Q: What surface does this 89-residue minibinder cover on its target, a RICIN domain-containing protein from Streptosporangiaceae?

The target sequence, possibly one domain of the protein, is: MGRTYRTRGGRGLARMAVAAMLLLGSWAMSSLGATANAAADGTQPLAAAANVYRIVNTASHSSLRAYNEGNAVFVSSTRENPGPFELWEITPVQGGFTIKNVGLSLTRGAAVYASVSRSEEGEPVITNRQPTTWSVESAGGGTFVVKAPNEDLLWNVEPPVVPRGDVALRGANGSDTQRWQFVPVNE

The starting binder is: MTKIEQLQELQEILLMIMREVAKDNIDNKKLKKIIDKAEKYVEKTGVSDEIKKLLKKLKKQVGWDDEILMETFDEIWSNLVKAFKEAAQ

Folding the sequences together gives this model.
């Protein structure tokens, strides 16, 4: 278990996958033309796998982050150049989407997801190995709501919204604290 | 070594920091040693003044709350991304 990036012994695929995920910044390595060429060919390794986004709250213009498994996910200042803990891989699955934190998944060596232990009002959205299947629904103006399974409960940024706001489930209220923009990492 | 290769080497050291900071029980002595290694590498190569400053900050924060450490590390990584972008231009 100790060889987390597998740089020794010719396991370049594991290292390349790790480097590519952390180097979603890795568009920096790719911008020498190689990834641009892959993008031009209609399938770039990062863009083809790049269902990776910042998840930006409309009310605060802050990006979703997570630093510790089991704690509430939260919004905080959007960085010009994102670190891995404000990057989320969004994958279609049956019934909705899983939302995986890139940074925590790398540190744990296993997928770590935005999750909720139960779909009740006030429940914090946390990170966990067990995924939750979220619905992501248009809310107009290029914004979306993120909805708990089988309940009319949405991701909501809790007060105080600044300098950081934790995310919990609340009933729909039309507020921008429940509205989100999904910004692809290569923008 | 090219700048890109130097940044890749730095990334390897930073990954070691990331894994230690993410542990339930951080080994502070080990963490300080890895940060020292990163600092020496950045000093030797000159790849980023911003990363150098942030590594000093992170080192001072060893033993503090781990969310504070993770936030500083996240900023270091943000500057690694910036450095890769600049080297690729």

A: Mostly a patch of loops. The binder's fourth helix lies across target Tyr67, Arg79, Asn81, Pro84 and Phe85, while its first helix and the following loop reach target Leu106, Thr107 and Arg108. Structures and outcomes alike are computed rather than measured, so each change in binding is a prediction about that variant's interface.

Q: What does lysine in place of Glu12 do in the binder's first helix?

A: It is predicted to be neutral. Glutamate only grazes target Tyr5, and lysine finds no lasting partner, so although the binder shifts, there seems little to gain or lose. The starting design remains the incumbent, the best so far, on which each variant is built.

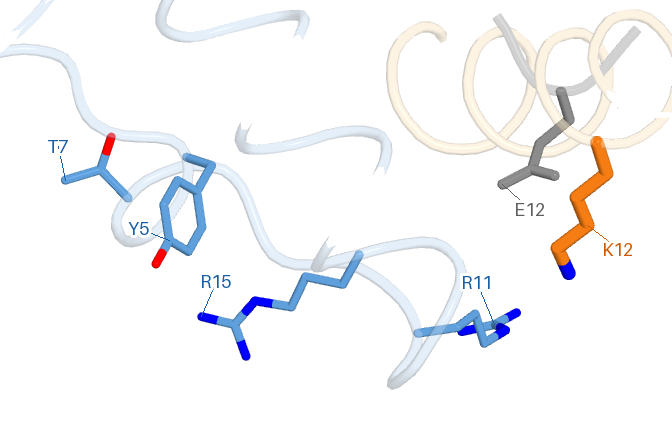
Lysine (orange) in place of Glu12 (gray), with target Tyr5, Thr7, Arg11 and Arg15 in blue. The close-ups each come from a single predicted structure, whose polar contacts are dashed; the text follows the consensus of the predictions, so the two can differ.

Q: And glycine in place of Ala22, near the end of that helix?

A: That is a large predicted gain, and it becomes the incumbent. Alanine rests against target Thr107 and makes a backbone hydrogen bond to target Arg108, whereas glycine only brushes both. The binder resettles, and its Glu67 meets target Tyr67 while losing a hydrogen bond to target Asn71. Removing the methyl group may allow a better overall seating, though the local contacts alone do not explain the gain.

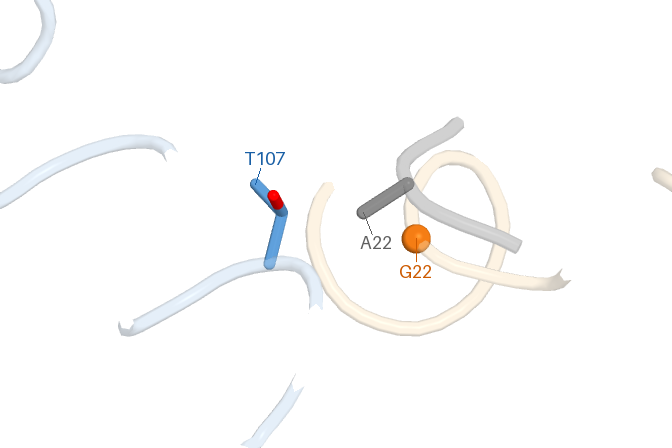
Glycine in place of Ala22 beside target Thr107, with the old binder laid onto the new pose.

Q: What about lysine in place of Glu71, in the fourth helix?

A: It is predicted to be very damaging. Either side chain lies against target Tyr67, but the binder moves and its Asp74 no longer nestles against target Arg79. New contacts with target Leu24 and Trp27 do not compensate. A positive charge plausibly sits badly near target Arg65 and Arg79.

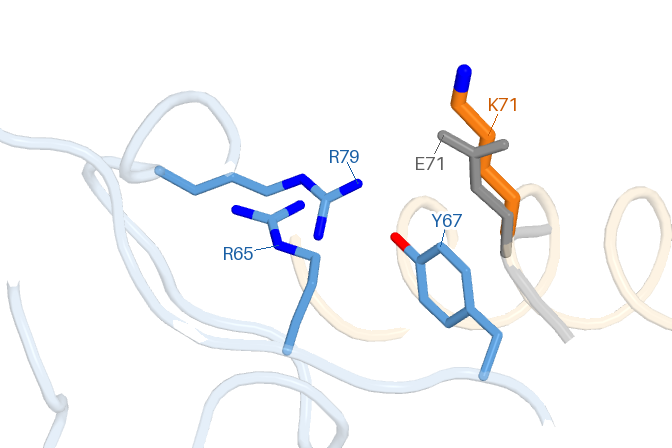
Lysine in place of Glu71, with target Arg65, Tyr67 and Arg79.

Q: How does lysine in place of Glu12 fare together with leucine in place of Glu67?

A: The pair is predicted to impair binding. Position 12 loses a faint touch on target Arg11. In the fourth helix, leucine lies against target Tyr67 and Asn68 but cannot keep glutamate's salt bridge to target Arg164. Binder Asp74 also loses its hydrogen bond to the backbone of target Phe85. The missing salt bridge is a reasonable suspect, although the leucine is not tested alone.

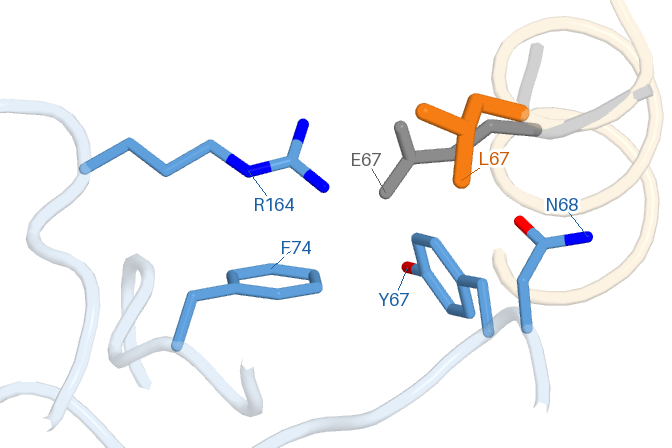
Leucine in place of Glu67, with target Tyr67, Asn68, Phe74 and Arg164.

Q: What happens with isoleucine in place of Leu15?

A: It is predicted to be tolerated, and the incumbent stands. Neither first-helix side chain holds a consistent target contact in this comparison, and both are similarly hydrophobic. A shift brings binder Trp77 against target Leu23 without evident benefit.

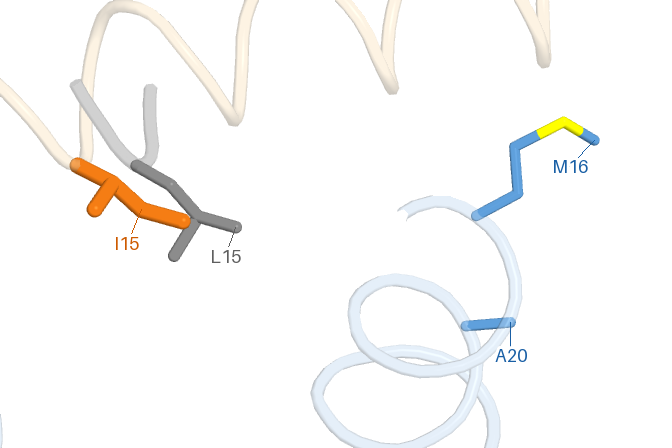
Isoleucine in place of Leu15, with target Met16 and Ala20.

Q: And serine in place of Gly22?

A: This is a large predicted loss. Serine presses against target Thr107, the binder repositions, and its Asp74 loses a hydrogen bond to target Tyr67, though other hydrogen bonds form. Since alanine and serine both fare far worse than glycine, even a small side chain here seems to disturb the fit.

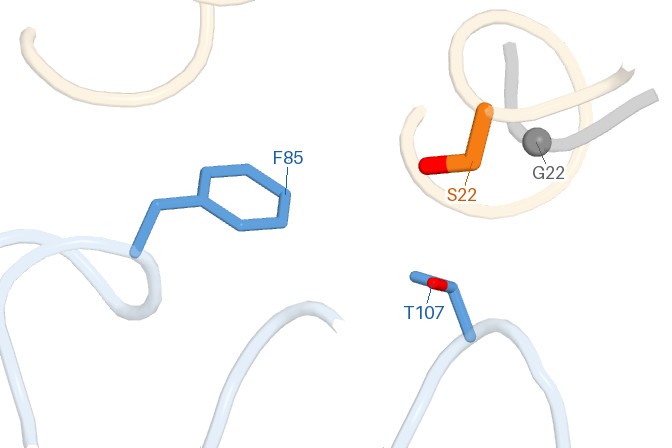
Serine in place of Gly22 near target Phe85 and Thr107, with the old binder laid onto the new pose.

Q: What comes of isoleucine in place of Ser78, in the fourth helix?

A: It is predicted to be harmful. Serine hydrogen-bonds to the backbone of target Asn81. Isoleucine touches target Arg79, Asn81 and Gly83 but has no hydroxyl to offer, and binder Asp74 loses part of its hold on the same loop. A small polar group appears to suit this spot better than hydrophobic bulk.

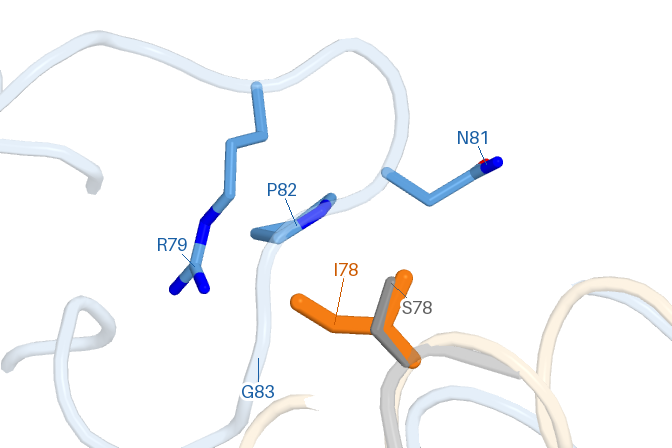
Isoleucine in place of Ser78 near target Arg79, Asn81, Pro82 and Gly83, with the old binder laid onto the new pose.

Q: How about phenylalanine in place of Glu75, a turn earlier?

A: It is predicted to be harmless, but it is not carried forward. Glutamate scarcely reaches target Arg79, while the ring lies against it, as aromatic rings often do with arginine. Binder Asp74 adds a salt bridge to target Arg65, and binder Ser78 gains hydrogen bonds. These extra contacts bring no clear predicted advantage.

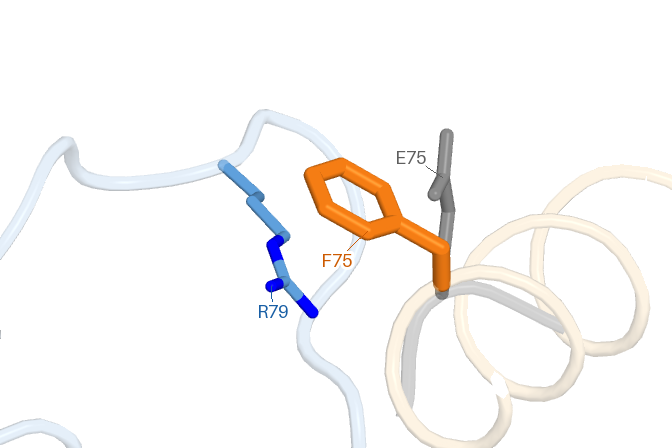
Phenylalanine in place of Glu75, with target Arg79.

Q: And tyrosine in place of Glu75?

A: That is also predicted to be neutral. This ring likewise leans on target Arg79, now without moving the binder, and the salt bridge from binder Asp74 to target Arg65 appears again. Position 75 looks permissive, and the incumbent keeps its glutamate.

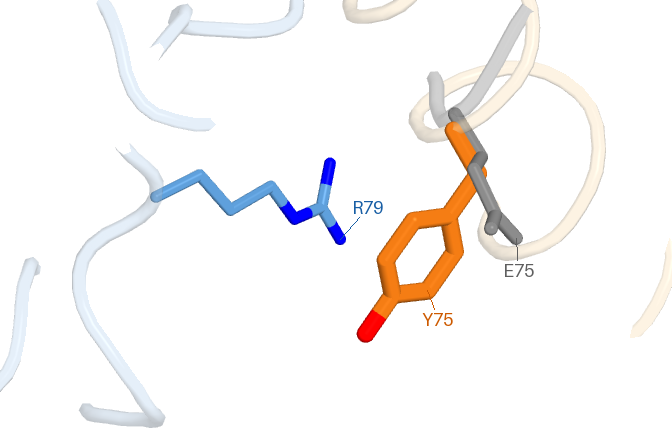
Tyrosine in place of Glu75, with target Arg79.

Q: What about lysine in place of Glu12 with phenylalanine in place of Met18, both in the first helix?

A: Together they are predicted to be strongly deleterious. Lysine again has no stable partner. Methionine fits against target Leu106 and Thr107, whereas phenylalanine leaves the threonine and meets target Pro84, Phe85, Gly103 and Leu106. The binder shifts, and its Asp24 loses a salt bridge to target Arg108. The rigid ring may wedge this end out of position, though the variant does not separate the replacements.

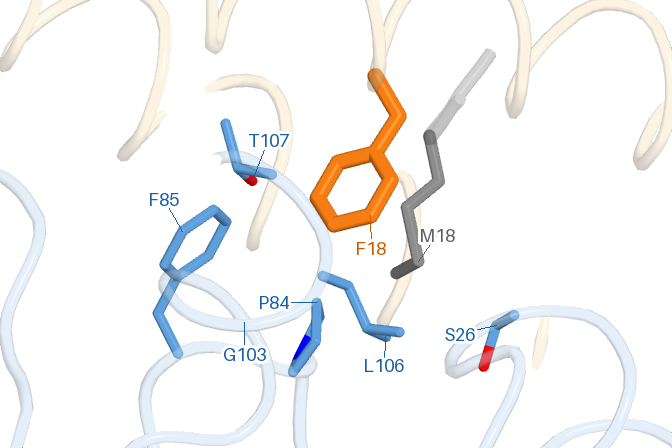
Phenylalanine in place of Met18, with target Ser26, Pro84, Phe85, Gly103, Leu106 and Thr107.

Q: What does threonine in place of Lys85 do, late in the fourth helix?

A: It gives a predicted loss. Lysine hydrogen-bonds to target Asn81, while threonine instead touches target Trp27 in an altered pose. The shorter side chain probably cannot reach the asparagine.

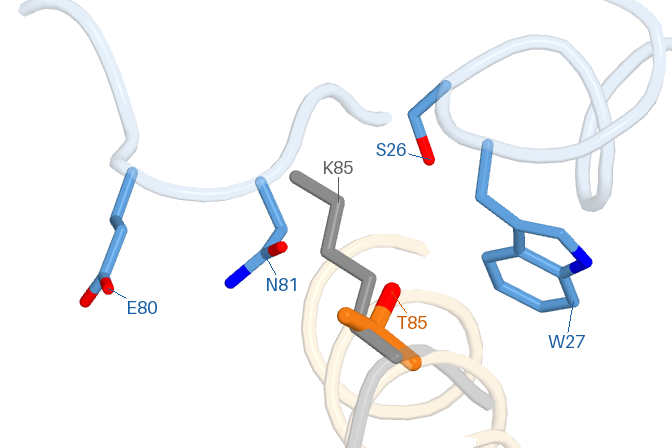
Threonine in place of Lys85, with target Ser26, Trp27, Glu80 and Asn81.

Q: And asparagine in place of Glu12 with phenylalanine in place of Asp24?

A: This variant is predicted to impair binding severely. Neither new residue engages the target consistently, and the salt bridge from the binder's loop residue Asp24 to target Arg108 disappears as the pose changes. That lost charge pair seems a likelier cause than the faint contact lost at position 12, but neither is isolated.

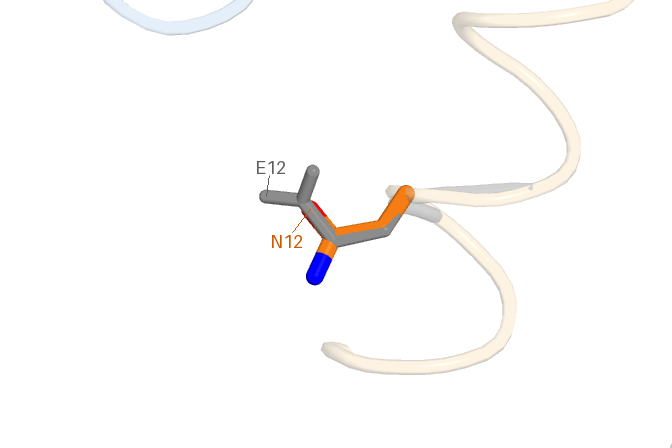
Asparagine in place of Glu12, with the old binder laid onto the new pose and no target residue close enough to draw.

Q: What about lysine in place of Glu12 with methionine in place of Trp77?

A: The pair is predicted to be beneficial, and both enter the incumbent. Lysine makes no lasting contact. Methionine keeps tryptophan's contact with target Pro84, and the binder shifts so that its Phe73, a turn away on the fourth helix, meets target Phe85. A slimmer, flexible side chain may let the helix settle better. Lysine's neutral result in the starting design points toward methionine, without proving that it acts alone.

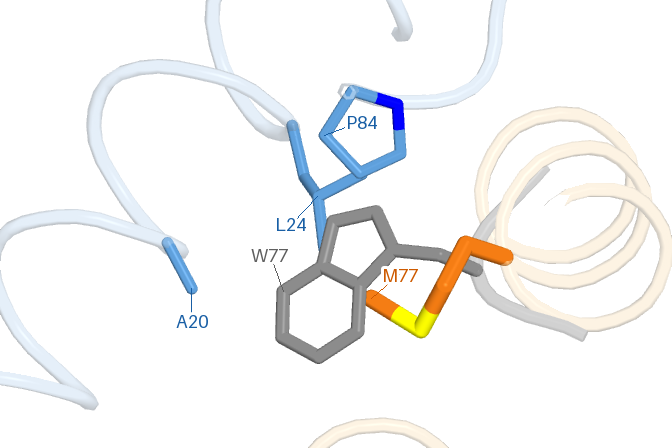
Methionine in place of Trp77, with target Ala20, Leu24 and Pro84.

Q: How does glutamine in place of Glu71 fare with valine in place of Met77?

A: The combination is predicted to be very harmful. Glutamine still touches target Tyr67 and valine still touches target Pro84, but binder Phe73 comes away from target Phe85. Losing the charge at 71 could matter, as the lysine variant there suggests, and so could the short, branched side chain at 77. Their shares cannot be told apart.

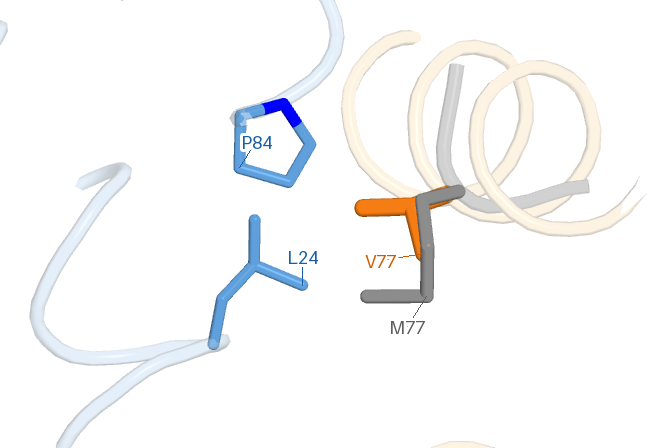
Valine in place of Met77, with target Leu24 and Pro84.

Q: And valine in place of Glu75?

A: It is predicted to be tolerated, leaving the incumbent unchanged. Both side chains only skim target Arg79, and the pose holds, with added contacts such as binder Ala88 against target Leu32. This again suggests an undemanding position.

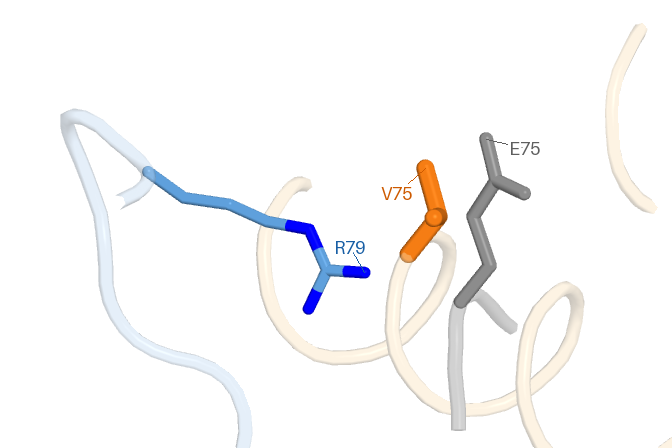
Valine in place of Glu75, with target Arg79.

Q: What happens with isoleucine in place of Lys82, in the fourth helix?

A: It is predicted to be deleterious. Both residues lie against target Asn81 and the binder stays put, so the contacts do not explain the result. Lysine's charge or flexibility may suit this polar neighbour better.

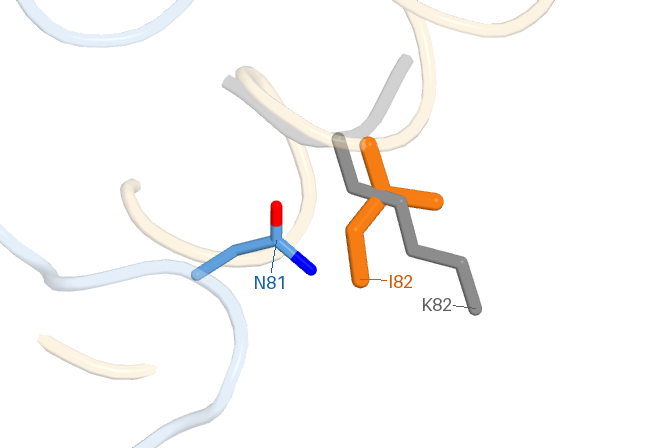
Isoleucine in place of Lys82, with target Asn81.

Q: How about phenylalanine in place of Asp66, early in that helix?

A: It is predicted to improve binding and joins the incumbent. Aspartate hardly reaches target Asn68, whereas the ring rests against it. The binder adjusts, and its Glu67 also meets that asparagine and hydrogen-bonds to target Asn71. The broad ring may seat this end of the helix better, and removing a charge beside binder Glu67 could also help.

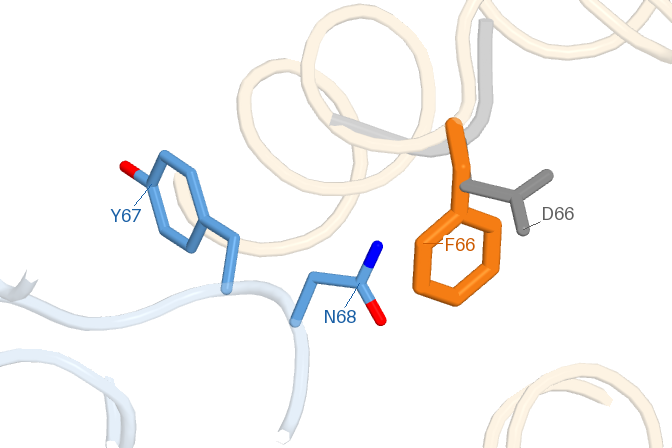
Phenylalanine in place of Asp66 near target Tyr67 and Asn68, with the old binder laid onto the new pose.

Q: And serine in place of Ala88, near the binder's C-terminus?

A: It is predicted to be neutral, so alanine stays. Alanine has no regular target contact, and serine just grazes target Leu32 as the pose shifts. The position seems too peripheral to matter much.

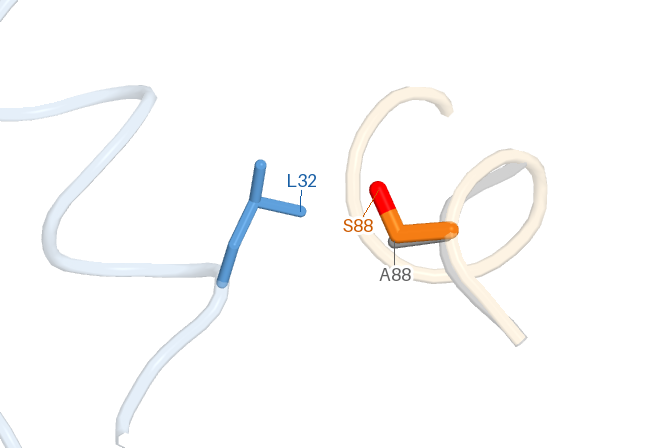
Serine in place of Ala88 near target Leu32, with the old binder laid onto the new pose.

Q: Which design comes out best overall?

A: The one with lysine in place of Glu12, glycine in place of Ala22, phenylalanine in place of Asp66 and methionine in place of Trp77. It shows a large predicted gain over the start, with a confidently modelled interface.

Its sequence is: MTKIEQLQELQKILLMIMREVGKDNIDNKKLKKIIDKAEKYVEKTGVSDEIKKLLKKLKKQVGWDFEILMETFDEIMSNLVKAFKEAAQ

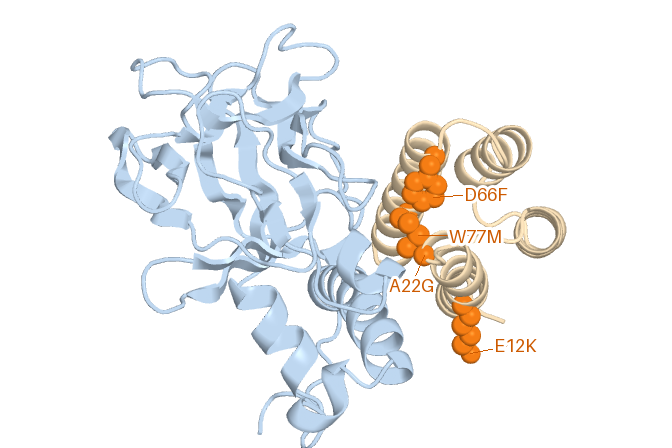
The whole final complex, with the target pale blue, the binder pale orange and the side chains that differ from the start as orange spheres.

Q: So what does this target want from a binder?

A: The predictions favor acidic side chains facing its arginines: binder Asp24 at target Arg108, binder Glu67 at target Arg164, and binder Asp74 at target Arg79. That last aspartate, never itself replaced, also hydrogen-bonds to target Tyr67 and the backbone of target Phe85. Glutamate is favored at binder position 71 too.

For shape, they favor glycine at binder position 22, flexible methionines at 18 and 77, and phenylalanine at 66, with binder Met70 and Phe73 covering target Phe85. Around target Asn81, they favor the polar binder residues Ser78, Lys82 and Lys85.

They argue against even a small side chain at binder position 22, a positive charge at 71, isoleucine at 78 or 82, and threonine at 85. Less certainly, because the replacements come in pairs, they disfavor a ring at 18, valine at 77 and removing the acids at 24 or 67. Binder positions 12, 15, 75 and 88 tolerate the single replacements tried, and extra contacts alone do not ensure a predicted gain.